# Substitutions in a minibinder against an Arm DNA-binding domain-containing protein

The target was an Arm DNA-binding domain-containing protein from *Prevotella dentalis*.

Target sequence, possibly a single domain of the protein: MTSMQTQLFISAITCNFNLRRPKVDKPTNVYCVIYQNGKQHYFATGLKVMPEQWNKKKQIAMVSNTLTTLDNRNNNILNDKIKQLKGYYQEYIDYLCNNPDDTDKLYKFIYRDI

Starting minibinder sequence: EEELSEDEQMMFAYALNLVLEYLRRKGRSVDELFSKENPSELREYAKEVLEEVFGIDYESMSVEEFEEAYDEIMELANQ

The predicted pose of the binder on its target:
């Protein structure tokens, strides 16, 4: 791949966080979707959020003085996990800049045991 | 490279997370899991672990059934 082709390929990779069941009236699992090579790759955060407490535009859980202490604690834990996974994703993207053909490493970067 | 449906992708994501939590709780290195860089090989290894360790019949479950099992296992693991 040329340097231009490599940059275009890498720039097309995306990372998003979605709710498993966005319309239920109970906590639902949050998962990460990474789009690469025309395919979606799903990663479980292992954490849940009330759909009404999810900011779809920012893709984070809400934290505010209108929520209970427990809800805010759980939502902060989820947001910390989201930040962690975004960091792992960015490390993978940086890795691909120097290793553009090594796309099989995606799962190792996202699911790392640090 | 086998193409997975959305349901199969969700089941794979849950399966990997269960295996990772198992390895972490046993104090074992995740390198046992990621010695396979090919996603298809990783998926097959995860299926084997689920059946042997958790007694989950991965191949016979819908994604909804598996999600319920996943939630139950994660809740018990946190006790």
């Amino acid at each position: 791949m040329t340097s231009m082709q490599t940059q275009l390929f890498i720039s097309a990779i995306t990372c998003n966080f979605n709710l498993r069941r966005p319309k239920v009236d109970k906590p639902t699992n949050v998962y990460c979707v990474i789009y690469q090579n025309g395919k979606q790759h799903y990663f479980a955060t292992g954490l849940k959020v009330m759909p009404e407490q999810w900011n779809k535009k920012k893709q984070i859980a809400m934290v505010s003085n209108t929520l209970t202490t427990l809800d805010n604690r759980n939502n902060n834990i989820l947001n910390d996990k989201i930040k962690q996974l975004k960091g792992y994703y960015q490390e993978y993207i940086d890795y691909l800049c120097n290793n553009p053909d090594d796309t099989d490493k995606l799962y190792k970067f996202i699911y790392r045991d640090i | 490279e086998e193409e997975l449906s959305e349901d199969e992708q969700m089941m794979f994501a849950y399966a990997l997370n269960l295996v990772l939590e198992y390895l972490r709780r046993k104090g074992r290195s995740v390198d046992e899991l990621f010695s396979k860089e090919n996603p298809s090989e990783l998926r097959e290894y995860a299926k084997e672990v689920l059946e042997e360790v958790f007694g989950i019949d991965y191949e016979s479950m819908s994604v909804e059934e598996f999600e319920e099992a996943y939630d139950e296992i994660m809740e018990l693991a946190n006790q």

Nothing here was measured experimentally: all structures and effects on binding are computational predictions.

## Trial 1: Isoleucine in place of Gln9

With isoleucine in place of Gln9, in the binder's first helix, the modelled interaction became stronger. Glutamine had packed against target Tyr42 and hydrogen-bonded to the backbone of target Gln40. Isoleucine kept only the packing, and a bond from the backbone of binder Ala13 to target Tyr111 also disappeared. A nonpolar neighbour may have suited the Tyr42 ring well enough to outweigh both losses. This variant became the template, the best design so far and the basis for further substitutions.

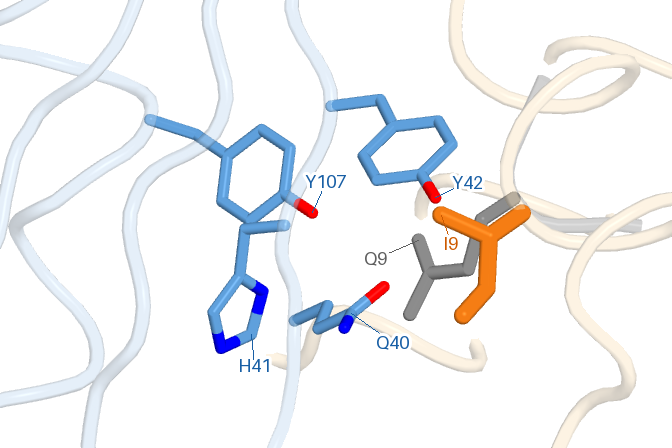
Isoleucine (orange) in place of binder Gln9 (gray), with target Gln40, His41, Tyr42 and Tyr107 in blue. In every panel, a dashed line is a polar contact in that particular model; the text follows the consensus of the predictions, so the two can differ.

## Trial 2: Glutamine in place of Met10

Glutamine in place of Met10, also in the first helix, made the modelled interaction much weaker. Methionine had lain against target Arg20, Tyr31 and Tyr42, whereas the variant could not be placed reliably on the target. A polar amide was probably a poor substitute for a hydrophobic thioether beside two aromatic rings.

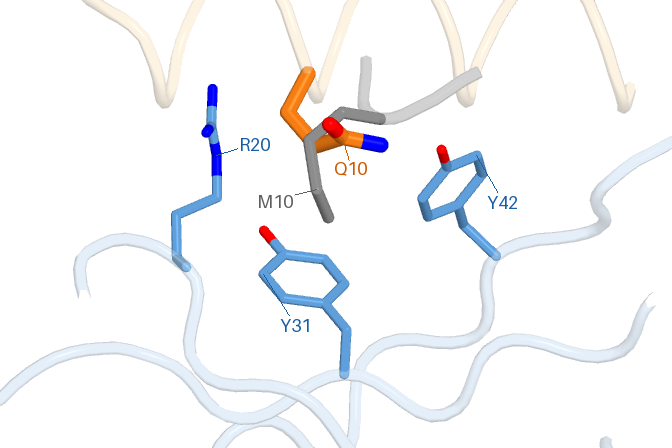
Glutamine in place of binder Met10, with target Arg20, Tyr31 and Tyr42.

## Trial 3: Glutamine in place of Met10, histidines in place of Glu37 and Glu67

Glutamine at binder position 10 was combined with histidines at 37 and 67, and the modelled interaction was far weaker than the template's. Glu37, in a loop, had formed a salt bridge with target Lys105, while Glu67, in the fourth helix, had paired with target Arg20 and Arg21. Histidine lacks the negative charge for such bridges. No dependable binding arrangement emerged, but Gln10 alone had done the same, so the histidines' effect remained unknown.

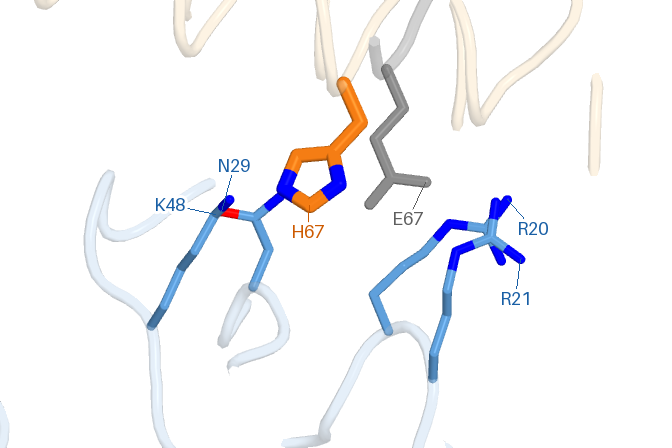
Histidine in place of binder Glu67, overlaid on the earlier design's pose, with target Arg20, Arg21, Asn29 and Lys48.

## Trial 4: Glutamine in place of Ile9, isoleucine in place of Pro39, asparagine in place of Asp71

Restoring Gln9 while introducing Ile39 and Asn71 into the binder left the modelled interaction about as strong as before. Gln9 hydrogen-bonded to the target backbone at Gln40 and Tyr42, and Ile39, in the third helix, reached target Tyr107. In the fourth helix, Asn71 kept aspartate's hydrogen bond to target Asn29 but lost its salt bridge to target Lys48. Gains and losses may have cancelled, and the template was retained.

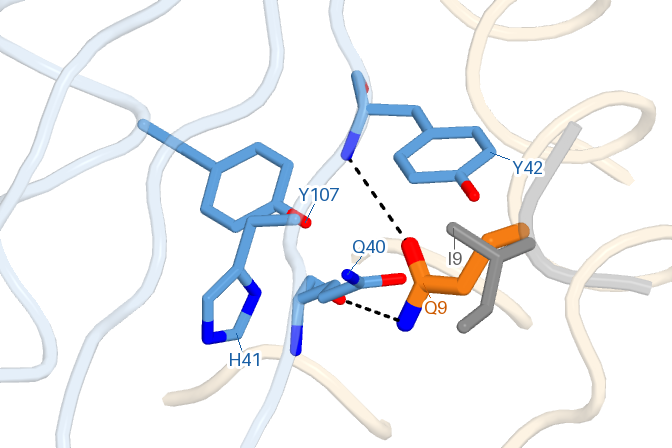
Glutamine in place of binder Ile9, with target Gln40, His41, Tyr42 and Tyr107.

## Trial 5: Serine in place of Glu1, tyrosine in place of Phe54, aspartate in place of Glu64

A binder carrying Ser1, Tyr54 and Asp64 gave a stronger modelled interaction. Glu64, in the fourth helix, had only grazed target Arg20 and Arg21, but the shorter aspartate formed salt bridges with both. Binder Tyr14 also settled against target Ala44. Position 1 still just brushed target Lys39, and position 54 had no lasting target contact in either form. The charge pairing was a plausible cause, though it was not tested alone. All three substitutions entered the template.

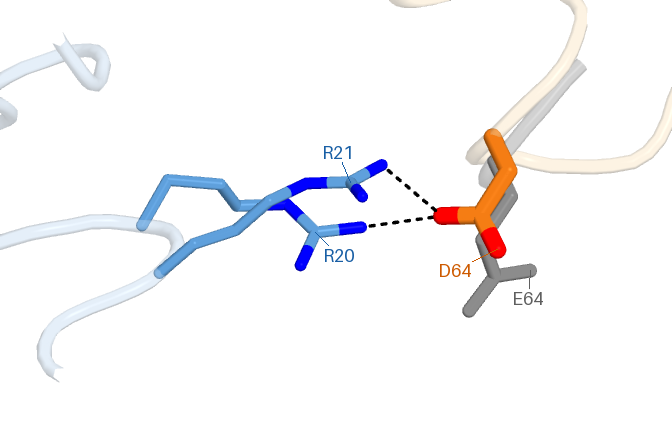
Aspartate in place of binder Glu64, with target Arg20 and Arg21.

## Trial 6: Leucine in place of Phe34, lysine in place of Glu37

Leucine in place of Phe34, together with lysine in place of Glu37, strengthened the modelled interaction. From the binder's second helix, phenylalanine had touched target Tyr107, Lys108 and Tyr111; leucine kept the last two. Neither Glu37 in this template nor Lys37 engaged the target steadily. New hydrogen bonds joined binder Ser35 to target Lys108 and binder Arg24 to the backbone of target Ile114. The smaller leucine may have let its neighbours settle, although the charge reversal could also have mattered. Both substitutions were carried forward.

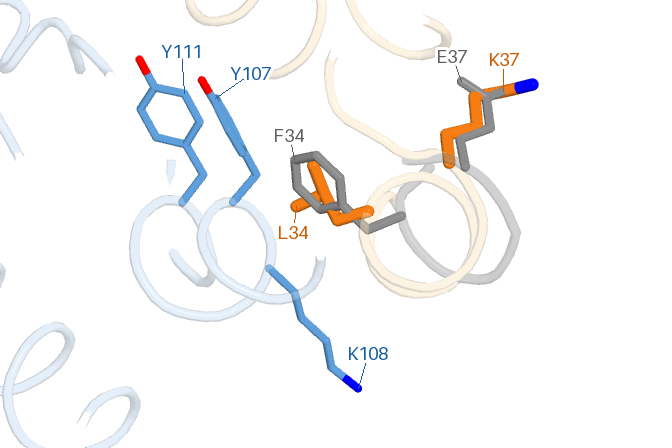
Leucine and lysine in place of binder Phe34 and Glu37, with target Tyr107, Lys108 and Tyr111.

## Trial 7: Valine in place of Leu20, aspartate in place of Asn38, glutamine in place of Glu67

When the binder received Val20, Asp38 and Gln67, the modelled interaction weakened sharply. Gln67 hydrogen-bonded to target Asn29 and Tyr31 but lacked glutamate's salt bridges to Arg20 and Arg21. Val20 kept leucine's contact with target Tyr111 but not with Ile114, and position 38 lost a faint contact with target Asp104. Removing a charge beside two arginines probably contributed, though its share could not be separated.

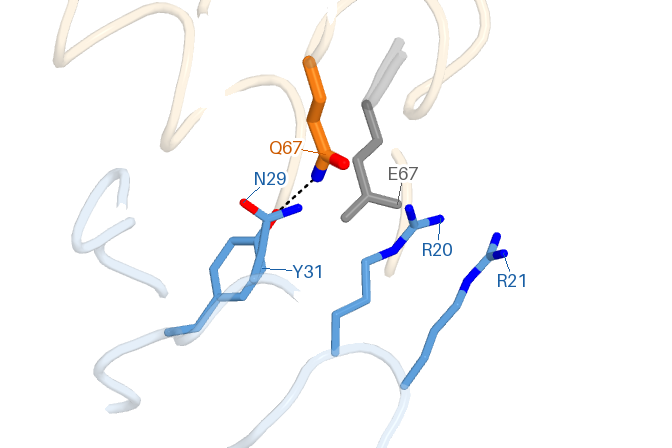
Glutamine in place of binder Glu67, with target Arg20, Arg21, Asn29 and Tyr31.

## Trial 8: Leucine in place of Val63

Leucine in place of Val63, in the fourth helix, made no appreciable difference to the modelled interaction. The longer side chain rested on target Arg20, which valine had scarcely reached, and binder Tyr14 gained a hydrogen bond to target Asn29. These added contacts brought no predicted benefit, and Val63 stayed.

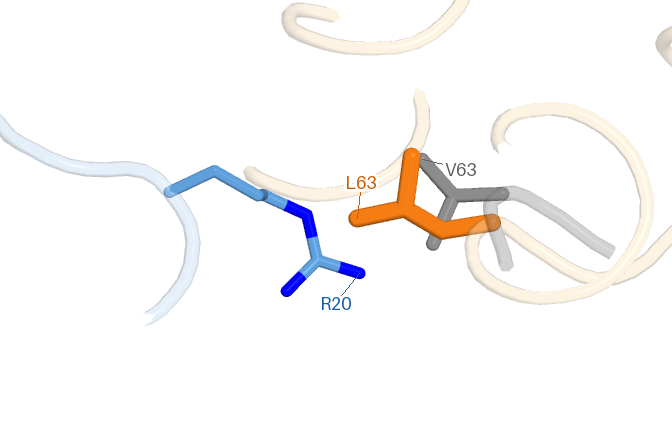
Leucine in place of binder Val63, with target Arg20.

## Trial 9: Methionine in place of Leu42

With methionine in place of Leu42, in the third helix, the modelled interaction held steady. Both side chains packed against target Tyr107, suggesting that either hydrophobic chain could serve, although binder Arg24 lost its contacts with target Ile114. The template kept leucine.

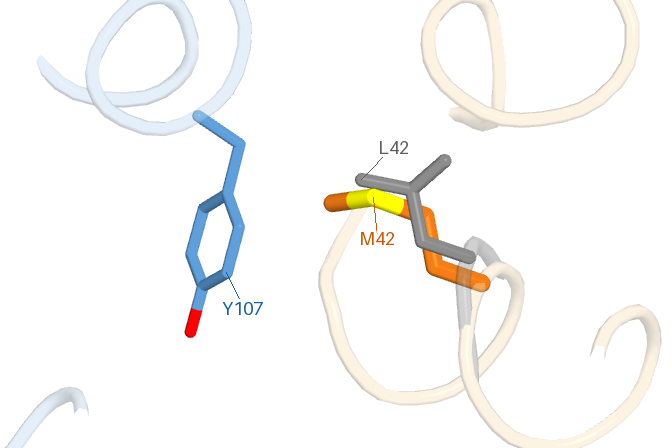
Methionine in place of binder Leu42, with target Tyr107.

## Trial 10: Phenylalanine in place of Leu16, glutamine in place of Asn17, arginine in place of Glu21

Placing Phe16, Gln17 and Arg21 in the binder's first helix weakened the modelled interaction. Phe16 met target Tyr107 and Tyr111 as leucine had, Gln17 preserved a hydrogen bond to the backbone of target Ala44, and both Gln17 and Arg21 leaned on target Ile114. However, binder Ala13, Leu34 and Ser35 lost contacts with target Phe43, Tyr111 and Lys108, respectively. Together, the larger side chains may have disturbed the surrounding fit.

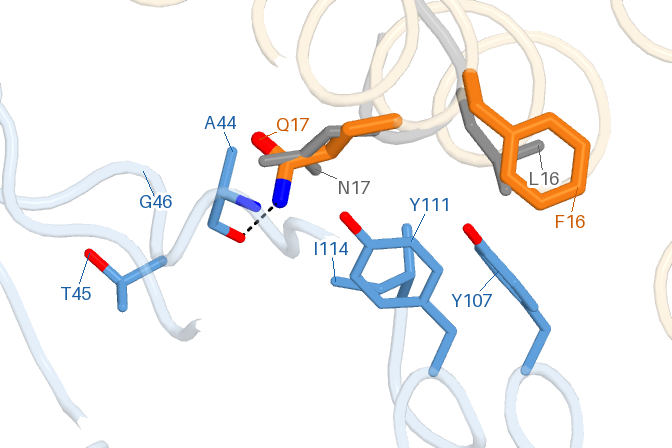
Glutamine and phenylalanine in place of binder Asn17 and Leu16, with target Ala44, Tyr107, Tyr111 and Ile114.

## Trial 11: Glutamine in place of Met10, valine in place of Leu16

Pairing Gln10 with Val16 in the binder produced a much weaker modelled interaction. Here glutamine touched the same target residues as methionine, while the short valine kept target Tyr111 but lost Tyr107. Since Gln10 alone had been damaging in an earlier template, its polarity probably mattered even with the contacts intact. Valine may have added to the loss.

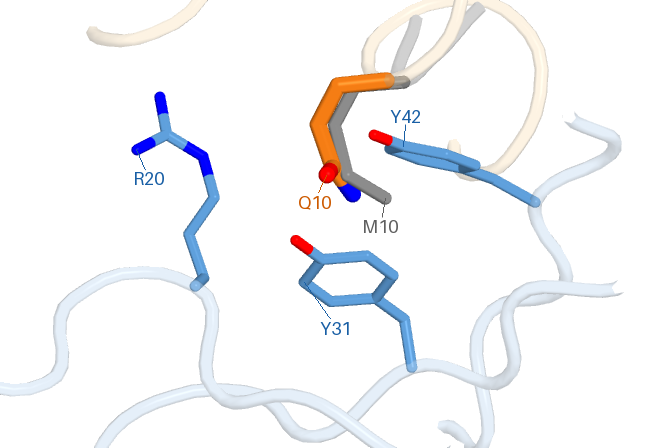
Glutamine in place of binder Met10, with target Arg20, Tyr31 and Tyr42.

## Trial 12: Glycine in place of Ser35

Glycine in place of Ser35, in the second helix, left the modelled interaction essentially unchanged. Serine's hydrogen bond to target Lys108 gave way to glancing contacts with target Lys105 and Lys108. That bond was apparently worth little, perhaps because water can satisfy a lysine just as well. Serine was retained.

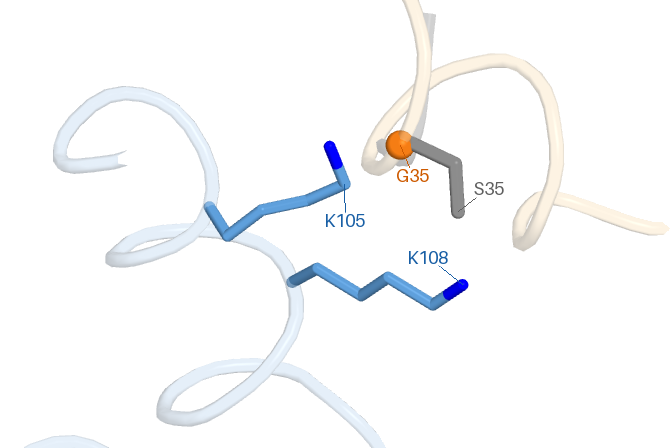
Glycine in place of binder Ser35, with target Lys105 and Lys108.

## Trial 13: Isoleucine in place of Pro39

Tested alone, isoleucine in place of Pro39 neither strengthened nor weakened the modelled interaction noticeably. In this template proline already lay against target Tyr107, and isoleucine did likewise while hydrogen bonds were gained and lost elsewhere. Either nonpolar residue seemed adequate, and proline stayed.

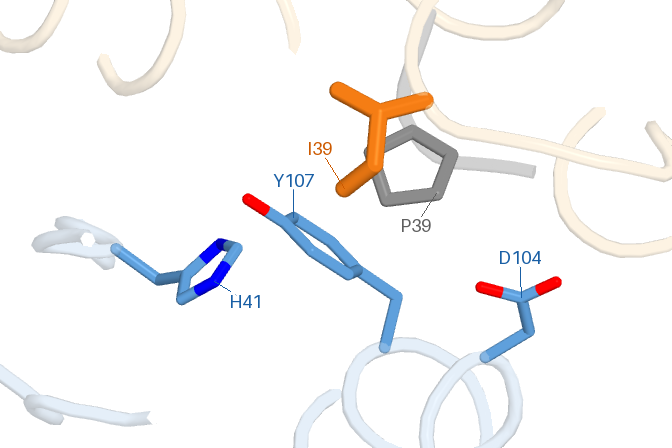
Isoleucine in place of binder Pro39, with target His41, Asp104 and Tyr107.

## Trial 14: Phenylalanine in place of Met10

With phenylalanine in place of Met10, the modelled interaction grew weaker. The ring kept methionine's contacts with target Arg20, Tyr31 and Tyr42, but binder Ala13 parted from target Phe43. Hydrophobicity alone seemed insufficient: flexible methionine may have fitted this site better than a rigid, bulky ring.

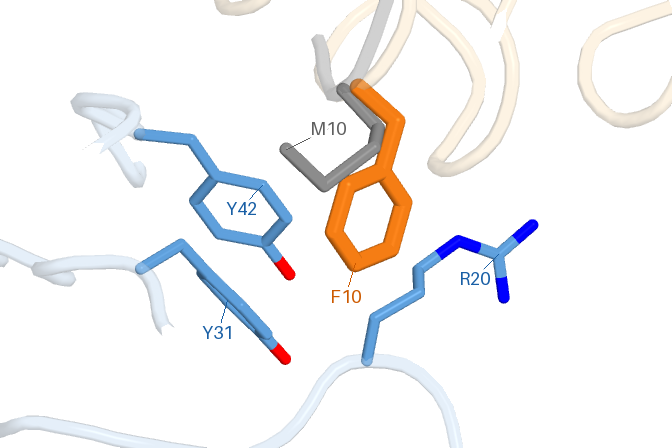
Phenylalanine in place of binder Met10, with target Arg20, Tyr31 and Tyr42.

## Trial 15: Alanine in place of Val63

Alanine in place of Val63 weakened the modelled interaction. Both residues only skimmed target Arg20, so the contacts did not explain the result. Given that leucine was tolerated, some nonpolar bulk may have been needed to support the binder's fourth helix.

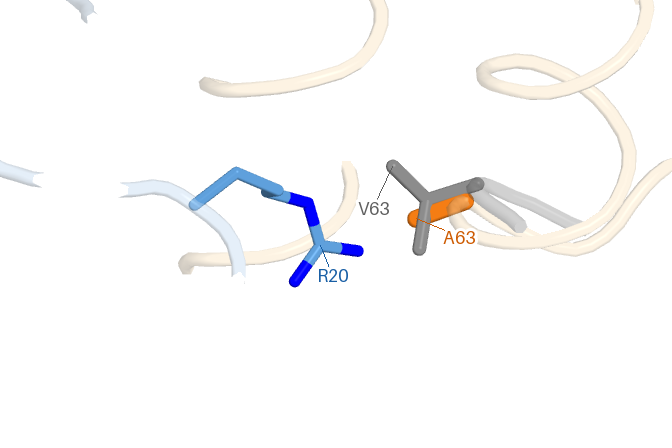
Alanine in place of binder Val63, with target Arg20.

## Trial 16: Threonine in place of Asp71

Threonine in place of Asp71 left the modelled interaction far weaker. Aspartate's hydrogen bond to target Asn29 and salt bridge to target Lys48 were reduced to a marginal contact with the lysine. Asparagine had also lacked the bridge in trial 4, with no net penalty, so the bond to Asn29 or the side chain's shape may have mattered more than charge. The other substitutions in that trial made the comparison tentative.

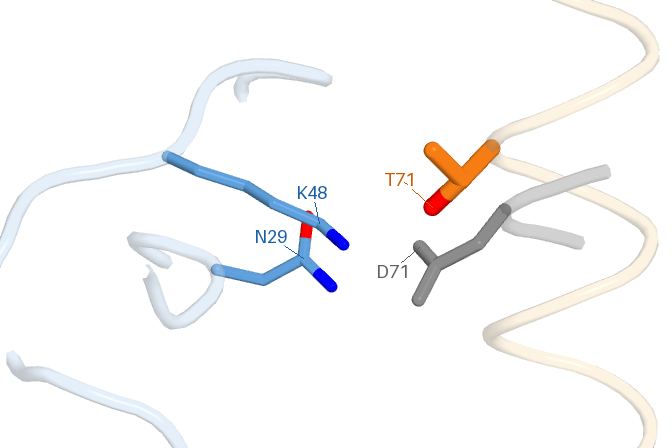
Threonine in place of binder Asp71, with target Asn29 and Lys48.

## Trial 17: Alanine in place of Leu42

Putting alanine in place of Leu42 gave a weaker modelled interaction. Contact with target Tyr107 vanished both here and at binder Phe12. As methionine had been tolerated, the position appeared to need a hydrophobic side chain long enough to reach the ring.

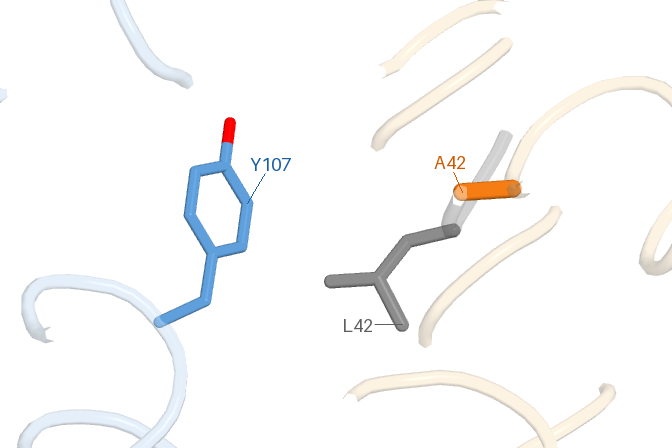
Alanine in place of binder Leu42, with target Tyr107.

## Trial 18: Glutamate in place of Tyr14

With glutamate in place of Tyr14, in the first helix, the modelled interaction became much weaker. Tyrosine had rested on target Ala44. Glutamate instead touched and hydrogen-bonded to target Tyr31, which lost its contact with binder Met10. The new bond apparently could not repay the disrupted packing.

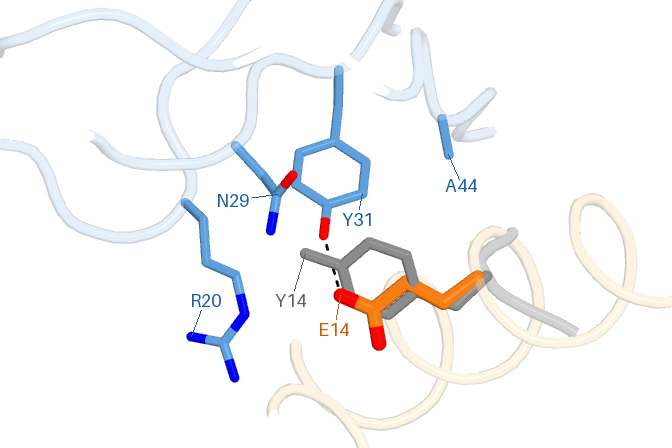
Glutamate in place of binder Tyr14, with target Arg20, Asn29, Tyr31 and Ala44.

## Trial 19: Valine in place of Tyr14

Valine in place of Tyr14 greatly weakened the modelled interaction. Like glutamate, it exchanged target Ala44 for Tyr31, and binder Met10 again lost that ring. Binder Glu67 also lost its salt bridge to target Arg21. Similar results from charged and nonpolar replacements suggested that the missing tyrosine ring was the common cause.

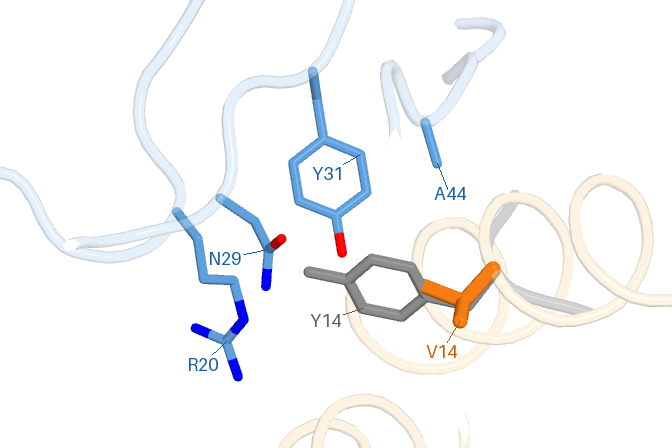
Valine in place of binder Tyr14, with target Arg20, Asn29, Tyr31 and Ala44.

## The resulting design

The template from trial 6 was the best design overall, carrying Ser1, Ile9, Leu34, Lys37, Tyr54 and Asp64. Its modelled interaction was far stronger than that of the starting design, and its interface was predicted with confidence.

Final sequence: SEELSEDEIMMFAYALNLVLEYLRRKGRSVDELLSKKNPSELREYAKEVLEEVYGIDYESMSVDEFEEAYDEIMELANQ

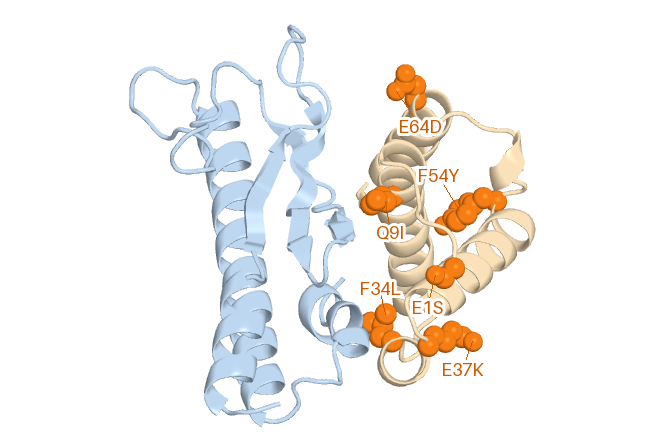
The whole final complex, with the target in pale blue, the binder in pale orange and side chains that differ from the start as orange spheres.

## What the predictions favored

Against the target's strand residues Tyr31, Tyr42 and Ala44, the predictions favored a first helix bearing flexible, hydrophobic Met10 and aromatic Tyr14, with less conclusive support for nonpolar Ile9. Around the target's helical Tyr107 and Tyr111, they favored a hydrophobic surface formed by binder Phe12, Leu16, Leu20, Leu34, Pro39 and Leu42, with enough reach at position 42.

On the fourth helix, the preferred side chains were acidic: binder Asp64 and Glu67 facing target Arg20 and Arg21, and binder Asp71 joining target Asn29 and Lys48. Asparagine was a possible alternative at 71.

The substitutions to avoid were glutamine or phenylalanine at binder position 10, glutamate or valine at 14, alanine at 42 or 63, and threonine at 71. Neutralizing position 67, shortening 16 or 20, and enlarging 16, 17 and 21 were disfavored too, but were tested only in combinations. An extra contact was not in itself enough to strengthen predicted binding.